The target was a bacterial PAS domain-containing protein.

Target sequence: MDHVKKNPDHVDLLEDLTATGTWYLDLRTMTFTEMSEKNYEIYGISKEKPPSYEDFLFNYVFLDDQPYCEQKRLEILQGQGPEKFLLEFRIIKQDTGVVHQQRVLVQRVEDGENNLIGLRGATTDCGPVLKMRSM

Starting nanobody, numbered sequentially along its chain: QWQLVESGGGLVQAGGSLRLSCTASGFSLINFLVGWYRQTAGNEREWVAWIPNPGNTNYADSVKGRFTISRDNAKNTVYLQMNSLKPEDTAVYYCAAIPQRSSELEVDLYWGQGTPVTVSS

Backbone model:
Amino acid sequence: MDHVKKNPDHVDLLEDLTATGTWYLDLRTMTFTEMSEKNYEIYGISKEKPPSYEDFLFNYVFLDDQPYCEQKRLEILQGQGPEKFLLEFRIIKQDTGVVHQQRVLVQRVEDGENNLIGLRGATTDCGPVLKMRSM
Amino acid sequence: QWQLVESGGGLVQAGGSLRLSCTASGFSLINFLVGWYRQTAGNEREWVAWIPNPGNTNYADSVKGRFTISRDNAKNTVYLQMNSLKPEDTAVYYCAAIPQRSSELEVDLYWGQGTPVTVSS
Repeated sequence: MDHVKKNPDHVDLLEDLTATGTWYLDLRTMTFTEMSEKNYEIYGISKEKPPSYEDFLFNYVFLDDQPYCEQKRLEILQGQGPEKFLLEFRIIKQDTGVVHQQRVLVQRVEDGENNLIGLRGATTDCGPVLKMRSM
Repeated sequence: QWQLVESGGGLVQAGGSLRLSCTASGFSLINFLVGWYRQTAGNEREWVAWIPNPGNTNYADSVKGRFTISRDNAKNTVYLQMNSLKPEDTAVYYCAAIPQRSSELEVDLYWGQGTPVTVSS
């Protein structure tokens, strides 16, 4: 276990290559207290303060996909389903207004007493899903 | 039938102001996210600002504090108030509209024809 040294520069390269960022949602504050550099780029948001889950759900997630995301969050919190949850939904990049498809893998985080304290995950930006309309 | 028409561009001296308008015809903007973009010759379009309905406005760092985007749903129009203009703001300004609801994965994107803005020193 301790024989493998993680190199932060290697993680950054993988995140760039795969357009994938990592994050942690603290369930006591409902705030993303950890977000990798790539995640800020994926959502097009400032690093000056961490977003809340409400920012994510109501401002970043595409309007029609919001009920799906909230239903999945509730399922995850209730202990339903697999150890790792795969979600797909659209977001609106906050810096451009462009709609992008996301693939997200989520895992529950428990303390030493099996209390659910957080969610961690990885988000892959699958690219824009806009169809140009000529007028 | 469906059109976005930008207006309000022109020639203005540095430090001056302009208000751009983006009016839709043939469809209602009430359920659309609307943005402003600008382009100089030989470059890709640069995002400037966007406004959802409802929701928070967002601005590029280069225009924060100087530009304000607003919406008048009764007039089917979105505005970009540009204050404290600089020569660097010289560009063709484009309006774009994206529906905020779509049952299909791909979401339609509508562009206007653009309105030129020249800021002289």

All structures and binding outcomes described here were computed, and none was measured.

The first variant changed proline 54 to asparagine in the binder's CDR2 loop, where the proline had made no consistent contact with the target. Predicted affinity was higher, and this variant became the parent, the design on which further edits were made. Asn54 formed hydrogen bonds with target Asn59 and the backbone of target Phe58. Its amide probably supplied polar partners for this helical patch that the proline ring could not.

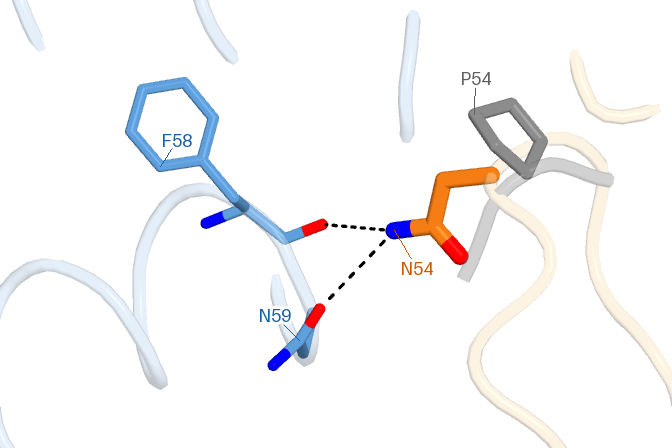
Proline 54 to asparagine, with the old side chain in gray, the new one in orange, and target Phe58 and Asn59 in blue. Dashes in these pictures mark polar contacts in a single prediction; some don't hold up in repeat predictions, and the text doesn't count them.

Three CDR3 edits came next: glutamine 100 to leucine, arginine 101 to tyrosine and valine 107 to proline. Gln100 and Arg101 had rested against target Leu63, and the arginine had formed a salt bridge with target Asp64. Val107 had touched target Phe62 and Leu130 while pairing its backbone with those of target Val129 and Lys131. Predicted affinity was far lower, so the parent stayed. No reliable binding arrangement emerged. Proline, which cannot donate a backbone hydrogen bond, was a plausible cause, but this variant could not separate the edits.

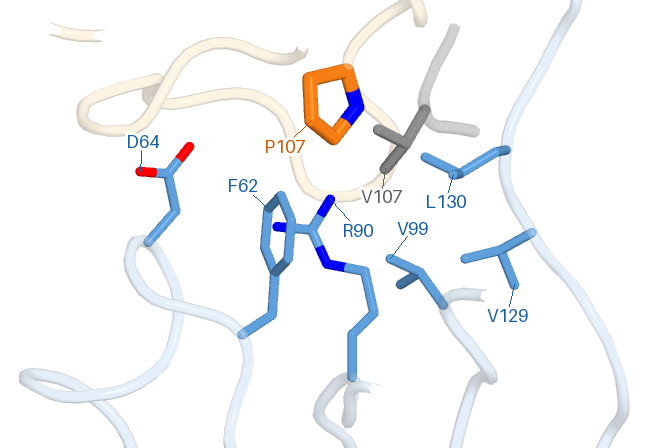
Valine 107 to proline, with target Phe62, Arg90, Val129 and Leu130.

Another CDR3 variant combined isoleucine 98 to leucine, leucine 105 to aspartate and glutamate 106 to aspartate. Ile98 had leaned on target Leu130, and Glu106 had grazed target Val129 and Lys131. Leu105 had lain against target Arg90, Gln101 and Val129, with a backbone hydrogen bond to that arginine. The set gave much lower predicted affinity and was dropped. The binder could not be placed with confidence. Putting a charge where Leu105 had packed may have been costly, although either subtler edit could also have contributed.

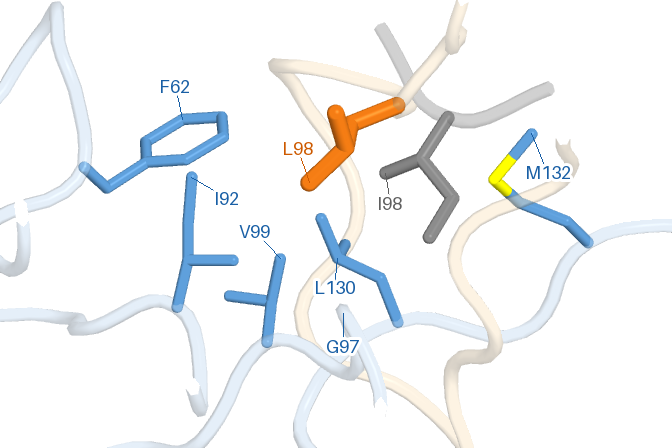
Isoleucine 98 to leucine, with target Phe62, Ile92, Leu130 and Met132.

The next variant joined asparagine 53 to serine in CDR2 with glutamine 100 to leucine and arginine 101 to isoleucine in CDR3. All three old residues had touched target Leu63, Asn53 only lightly, and Arg101 had also paired with target Asp64. Predicted affinity came out higher, and all three edits were carried forward.

Leu100 now lay against target Phe62 as well as Leu63, and its backbone hydrogen-bonded to that of target Asp64. Ile101 stayed against Leu63 and Asp64 without the salt bridge, while Ser53 only brushed Leu63. Elsewhere, binder Glu106 settled against target Lys131. Better nonpolar coverage of the Phe62 and Leu63 patch was a likely explanation, though no single edit could be credited. The salt bridge was dispensable in this combination.

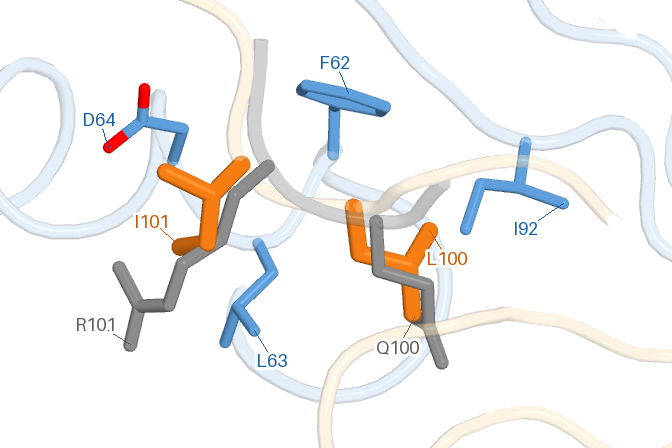
Glutamine 100 to leucine and arginine 101 to isoleucine, with target Phe62, Leu63, Asp64 and Ile92.

Farther along CDR3, a single edit took leucine 109 to alanine. The leucine had contacted target Met132, and its backbone had paired with those of target Lys131 and Arg133. This variant had far lower predicted affinity, and the leucine was retained. There was no dependable model of the complex. Alanine can make the same backbone bonds, so the loss suggested that this pairing needed the support of a larger nonpolar side chain.

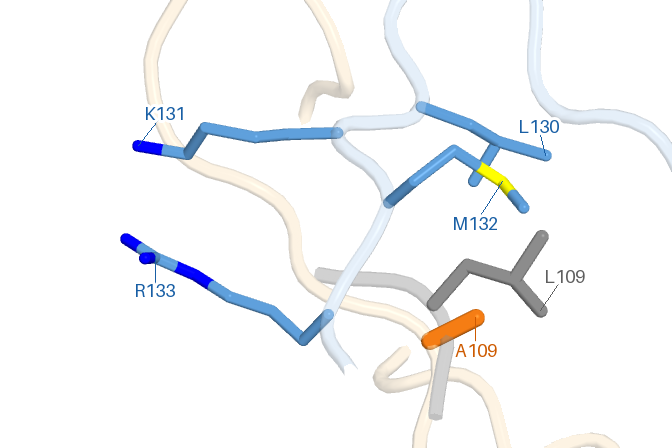
Leucine 109 to alanine, with target Leu130, Lys131, Met132 and Arg133.

Valine 107 to proline was then tried alone. In the parent, the valine still sat against target Phe62 and Leu130 and shared backbone hydrogen bonds with target Val129 and Lys131. Predicted affinity was much lower, and the edit was discarded. The binder's position became uncertain. Proline lacks an amide hydrogen and restricts the chain's shape, so it probably disrupted the strand-like pairing. This edit might therefore have been enough to explain the earlier three-edit variant that contained it.

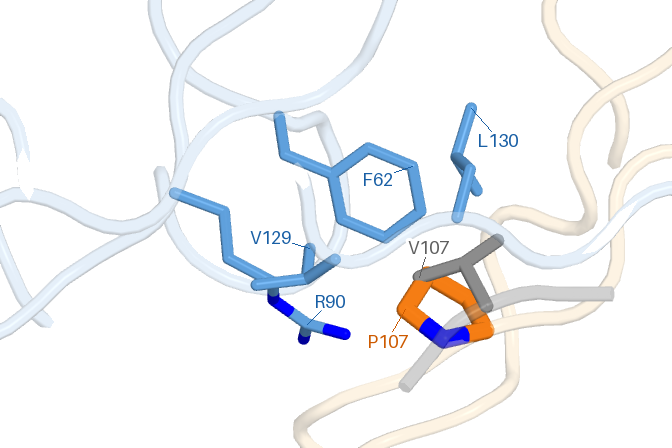
Valine 107 to proline, beside target Phe62, Arg90, Val129 and Leu130.

Back in CDR2, a variant changed proline 52 to asparagine. The proline had had no persistent partner on the target. With the asparagine, predicted affinity was higher, making this the new parent. Asn52 only skimmed target Asn59 and Ile92. Meanwhile, binder Trp50 lost its packing against Ile92, and binder Asn56 lost a hydrogen bond to Asn59. These contacts did not explain the gain, although removing the proline may have let the loop sit more comfortably.

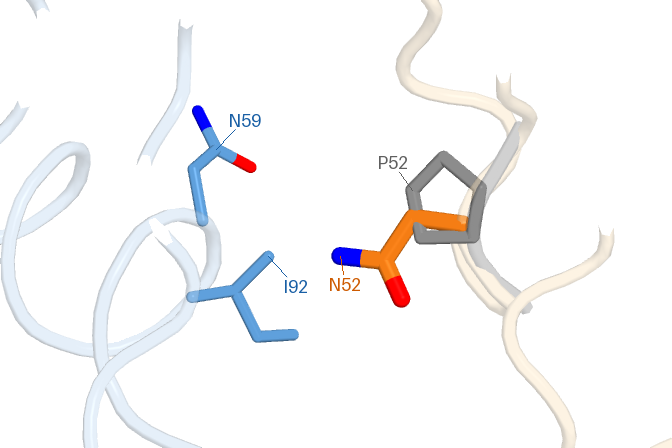
Proline 52 to asparagine, with target Asn59 and Ile92.

In CDR1, asparagine 31 to isoleucine replaced a residue that had rested on target Leu63. Predicted affinity was about the same, and the parent was kept. Ile31 made no lasting contact with the target. A hydrophobic side chain might have seemed a natural match for a leucine, but this one apparently was not placed to pack against it.

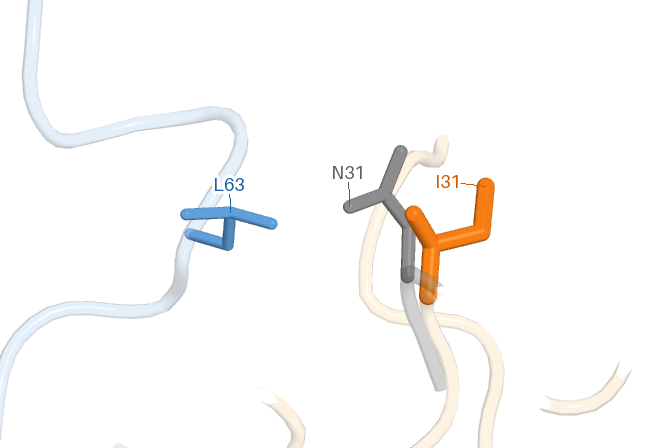
Asparagine 31 to isoleucine, with target Leu63.

The following variant changed tyrosine 110 to threonine at the end of CDR3, where the tyrosine had lain against target Arg133. The result was far lower predicted affinity, so Tyr110 remained. No trustworthy set of new contacts was available. An aromatic ring offers a broad surface to an arginine side chain, and the short, branched threonine probably could not replace it.

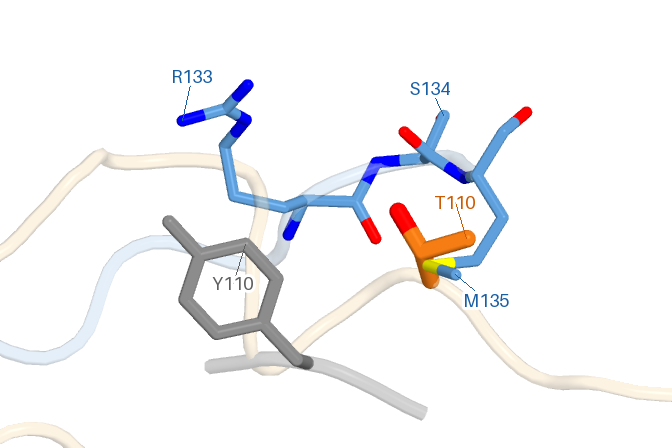
Tyrosine 110 to threonine, with target Arg133, Ser134 and Met135.

Leucine 100 to valine shortened the CDR3 residue that had covered target Phe62 and Leu63 and bonded to the backbone of target Asp64. Predicted affinity was far lower than the parent's, and the edit was not kept. The bound arrangement was unresolved. Both glutamine and leucine had been accommodated here, and both are longer than valine and branch farther from the backbone. Reach and shape therefore seemed to matter, beyond hydrophobicity alone.

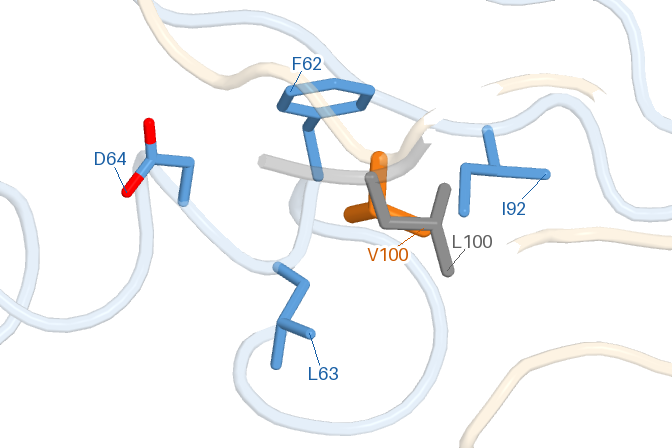
Leucine 100 to valine, with target Phe62, Leu63, Asp64 and Ile92.

Next came asparagine 56 to serine in CDR2, where the asparagine had made only glancing contact with target Asn59 and Gln94. Predicted affinity was essentially unchanged, and the parent stood. Ser56 still brushed Asn59. Exchanging small polar residues at the rim of the interface presumably left little to gain or lose.

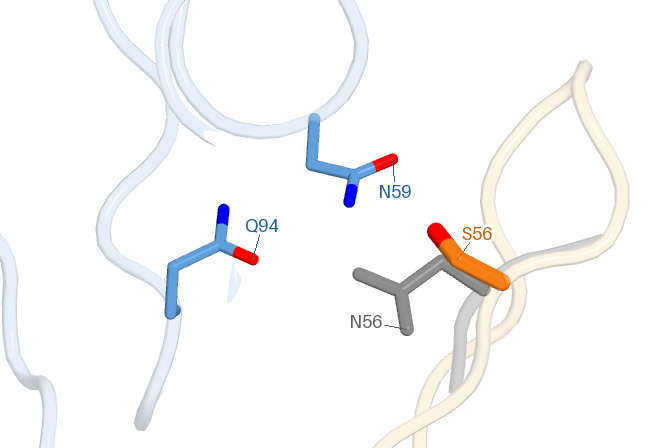
Asparagine 56 to serine, with target Asn59 and Gln94.

A variant spanning CDR2 and CDR3 carried asparagine 52 to aspartate, isoleucine 101 to histidine and serine 102 to glutamine. Asn52 had lightly touched target Asn59 and Ile92, and Ile101 had contacted target Leu63 and Asp64. Ser102 had nestled against target Phe62, with backbone hydrogen bonds to target Asp64 and Arg90. Together the edits made predicted affinity much lower, and none was adopted. The complex could not be modelled reliably. Crowding at position 102 was one possible cause, alongside the new charge at 52 and the more polar side chain at 101.

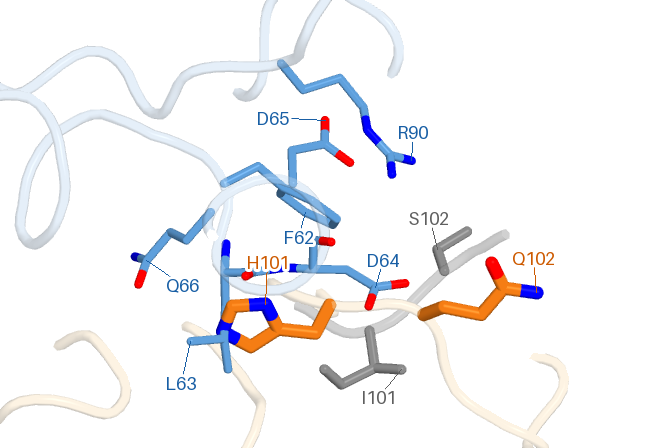
Serine 102 to glutamine and isoleucine 101 to histidine, with target Phe62, Leu63, Asp64 and Arg90.

Another variant edited all three loops, with asparagine 31 to arginine, serine 53 to proline and isoleucine 101 to leucine. Each old residue had touched target Leu63, Ser53 only faintly, and Ile101 had also met target Asp64. Predicted affinity was far lower, leaving the parent in place. No convincing placement of the binder resulted. A bulky charge, a stiffer loop or altered branching could each have disturbed the fit around Leu63, and their effects could not be told apart.

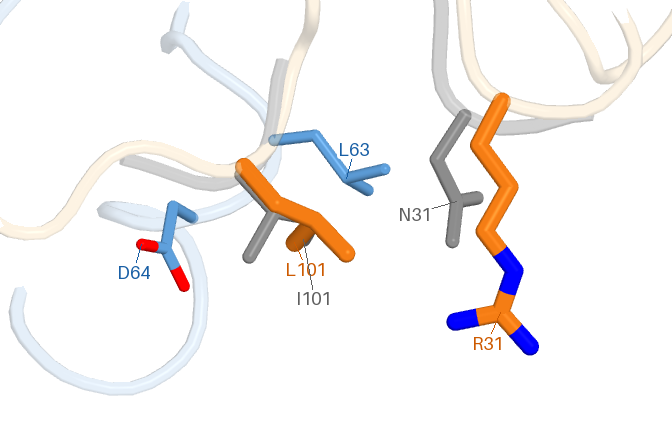
Isoleucine 101 to leucine and asparagine 31 to arginine, with target Leu63 and Asp64.

Tyrosine 110 to tryptophan enlarged the CDR3 ring that had rested on target Arg133. Predicted affinity hardly moved, and the parent kept its tyrosine. Trp110 preserved the arginine contact and also reached target Met135, with no evident benefit. Taken with the threonine variant, this suggested that the position needed a broad aromatic surface and that either ring could provide it.

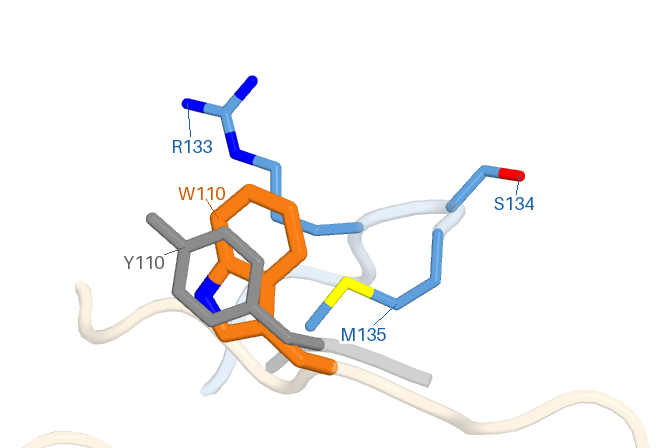
Tyrosine 110 to tryptophan, with target Arg133, Ser134 and Met135.

A further CDR3 variant changed serine 102 to histidine. The serine had sat against target Phe62 while its backbone bonded to target Asp64 and Arg90. Much lower predicted affinity followed, and the edit was set aside. The new contacts could not be established. The ring was probably too large for a spot where the backbone approached the target so closely, which would also fit the earlier variant with glutamine here.

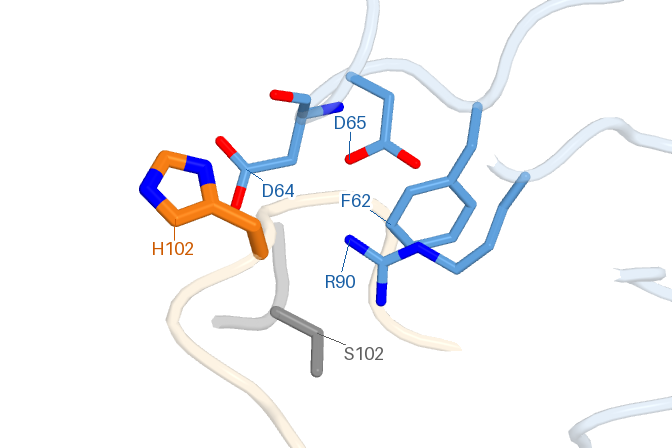
Serine 102 to histidine, with target Phe62, Asp64, Asp65 and Arg90.

Glutamate 106 to alanine trimmed a CDR3 side chain that had only grazed target Val129 and Lys131 in the parent. Predicted affinity was far lower, so the glutamate stayed. The variant had no well-defined bound position, and the parent's light contacts did not explain so large a loss. Attraction to the positive Lys131, or a role in shaping the loop, may have been involved.

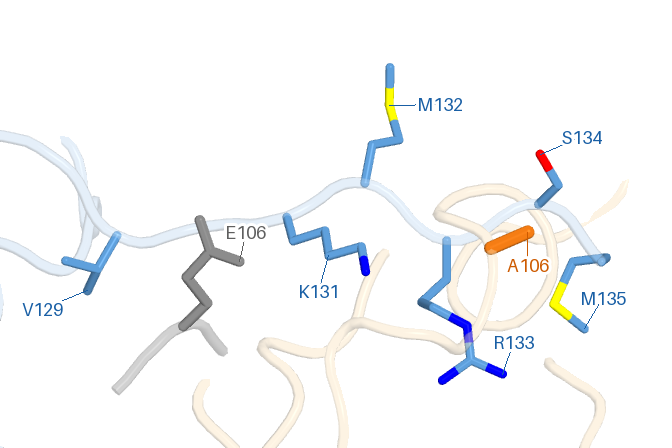
Glutamate 106 to alanine, with target Val129, Lys131, Met132 and Arg133.

The best design overall carried proline 52 to asparagine, asparagine 53 to serine, proline 54 to asparagine, glutamine 100 to leucine and arginine 101 to isoleucine. Its predicted affinity was far higher than that of the starting nanobody, and its interface was modelled with moderate confidence.

Final sequence: QWQLVESGGGLVQAGGSLRLSCTASGFSLINFLVGWYRQTAGNEREWVAWINSNGNTNYADSVKGRFTISRDNAKNTVYLQMNSLKPEDTAVYYCAAIPLISSELEVDLYWGQGTPVTVSS

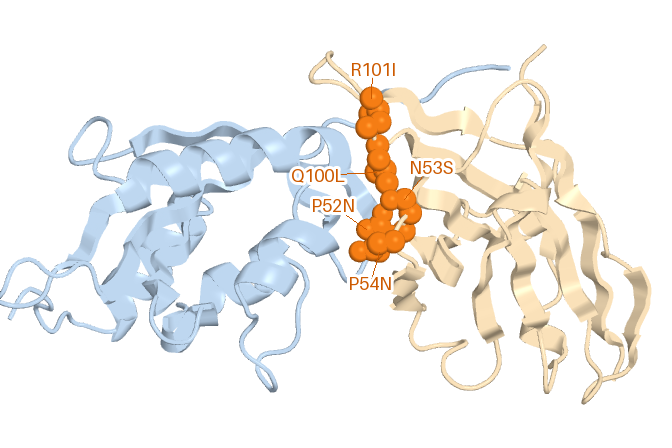
The whole final complex, with the target in pale blue, the binder in pale orange, and side chains that differ from the start as orange spheres.

Against this target, the predictions favored a binder whose CDR3 carried most of the interface. One part of that loop paired its backbone with the target stretch from Val129 to Arg133. It was best served by valine at binder position 107, leucine at 109 against target Met132, an aromatic ring at 110 against target Arg133, and glutamate at 106. Another part covered target Phe62, Leu63 and Asp64, where the favored combination was leucine at 100, isoleucine at 101 and a small serine at 102. In CDR2, asparagine was preferred to proline at both 52 and 54, with Asn54 hydrogen-bonding to target Phe58 and Asn59.

Other modelled contacts were never tested individually. Binder Leu33, Trp47, Trp50 and Asn58 met the target segment from Ile92 to Gly97. Binder Ile98, Leu105 and Trp111 lay against target Leu130, Arg90 and Met132, respectively, and binder Asp108 formed a salt bridge with target Arg133.

The predictions argued against proline at binder position 107, valine at 100, a bulky residue at 102, and small replacements at 106, 109 or 110. They showed no advantage for isoleucine at 31, serine at 56 or a larger ring at 110.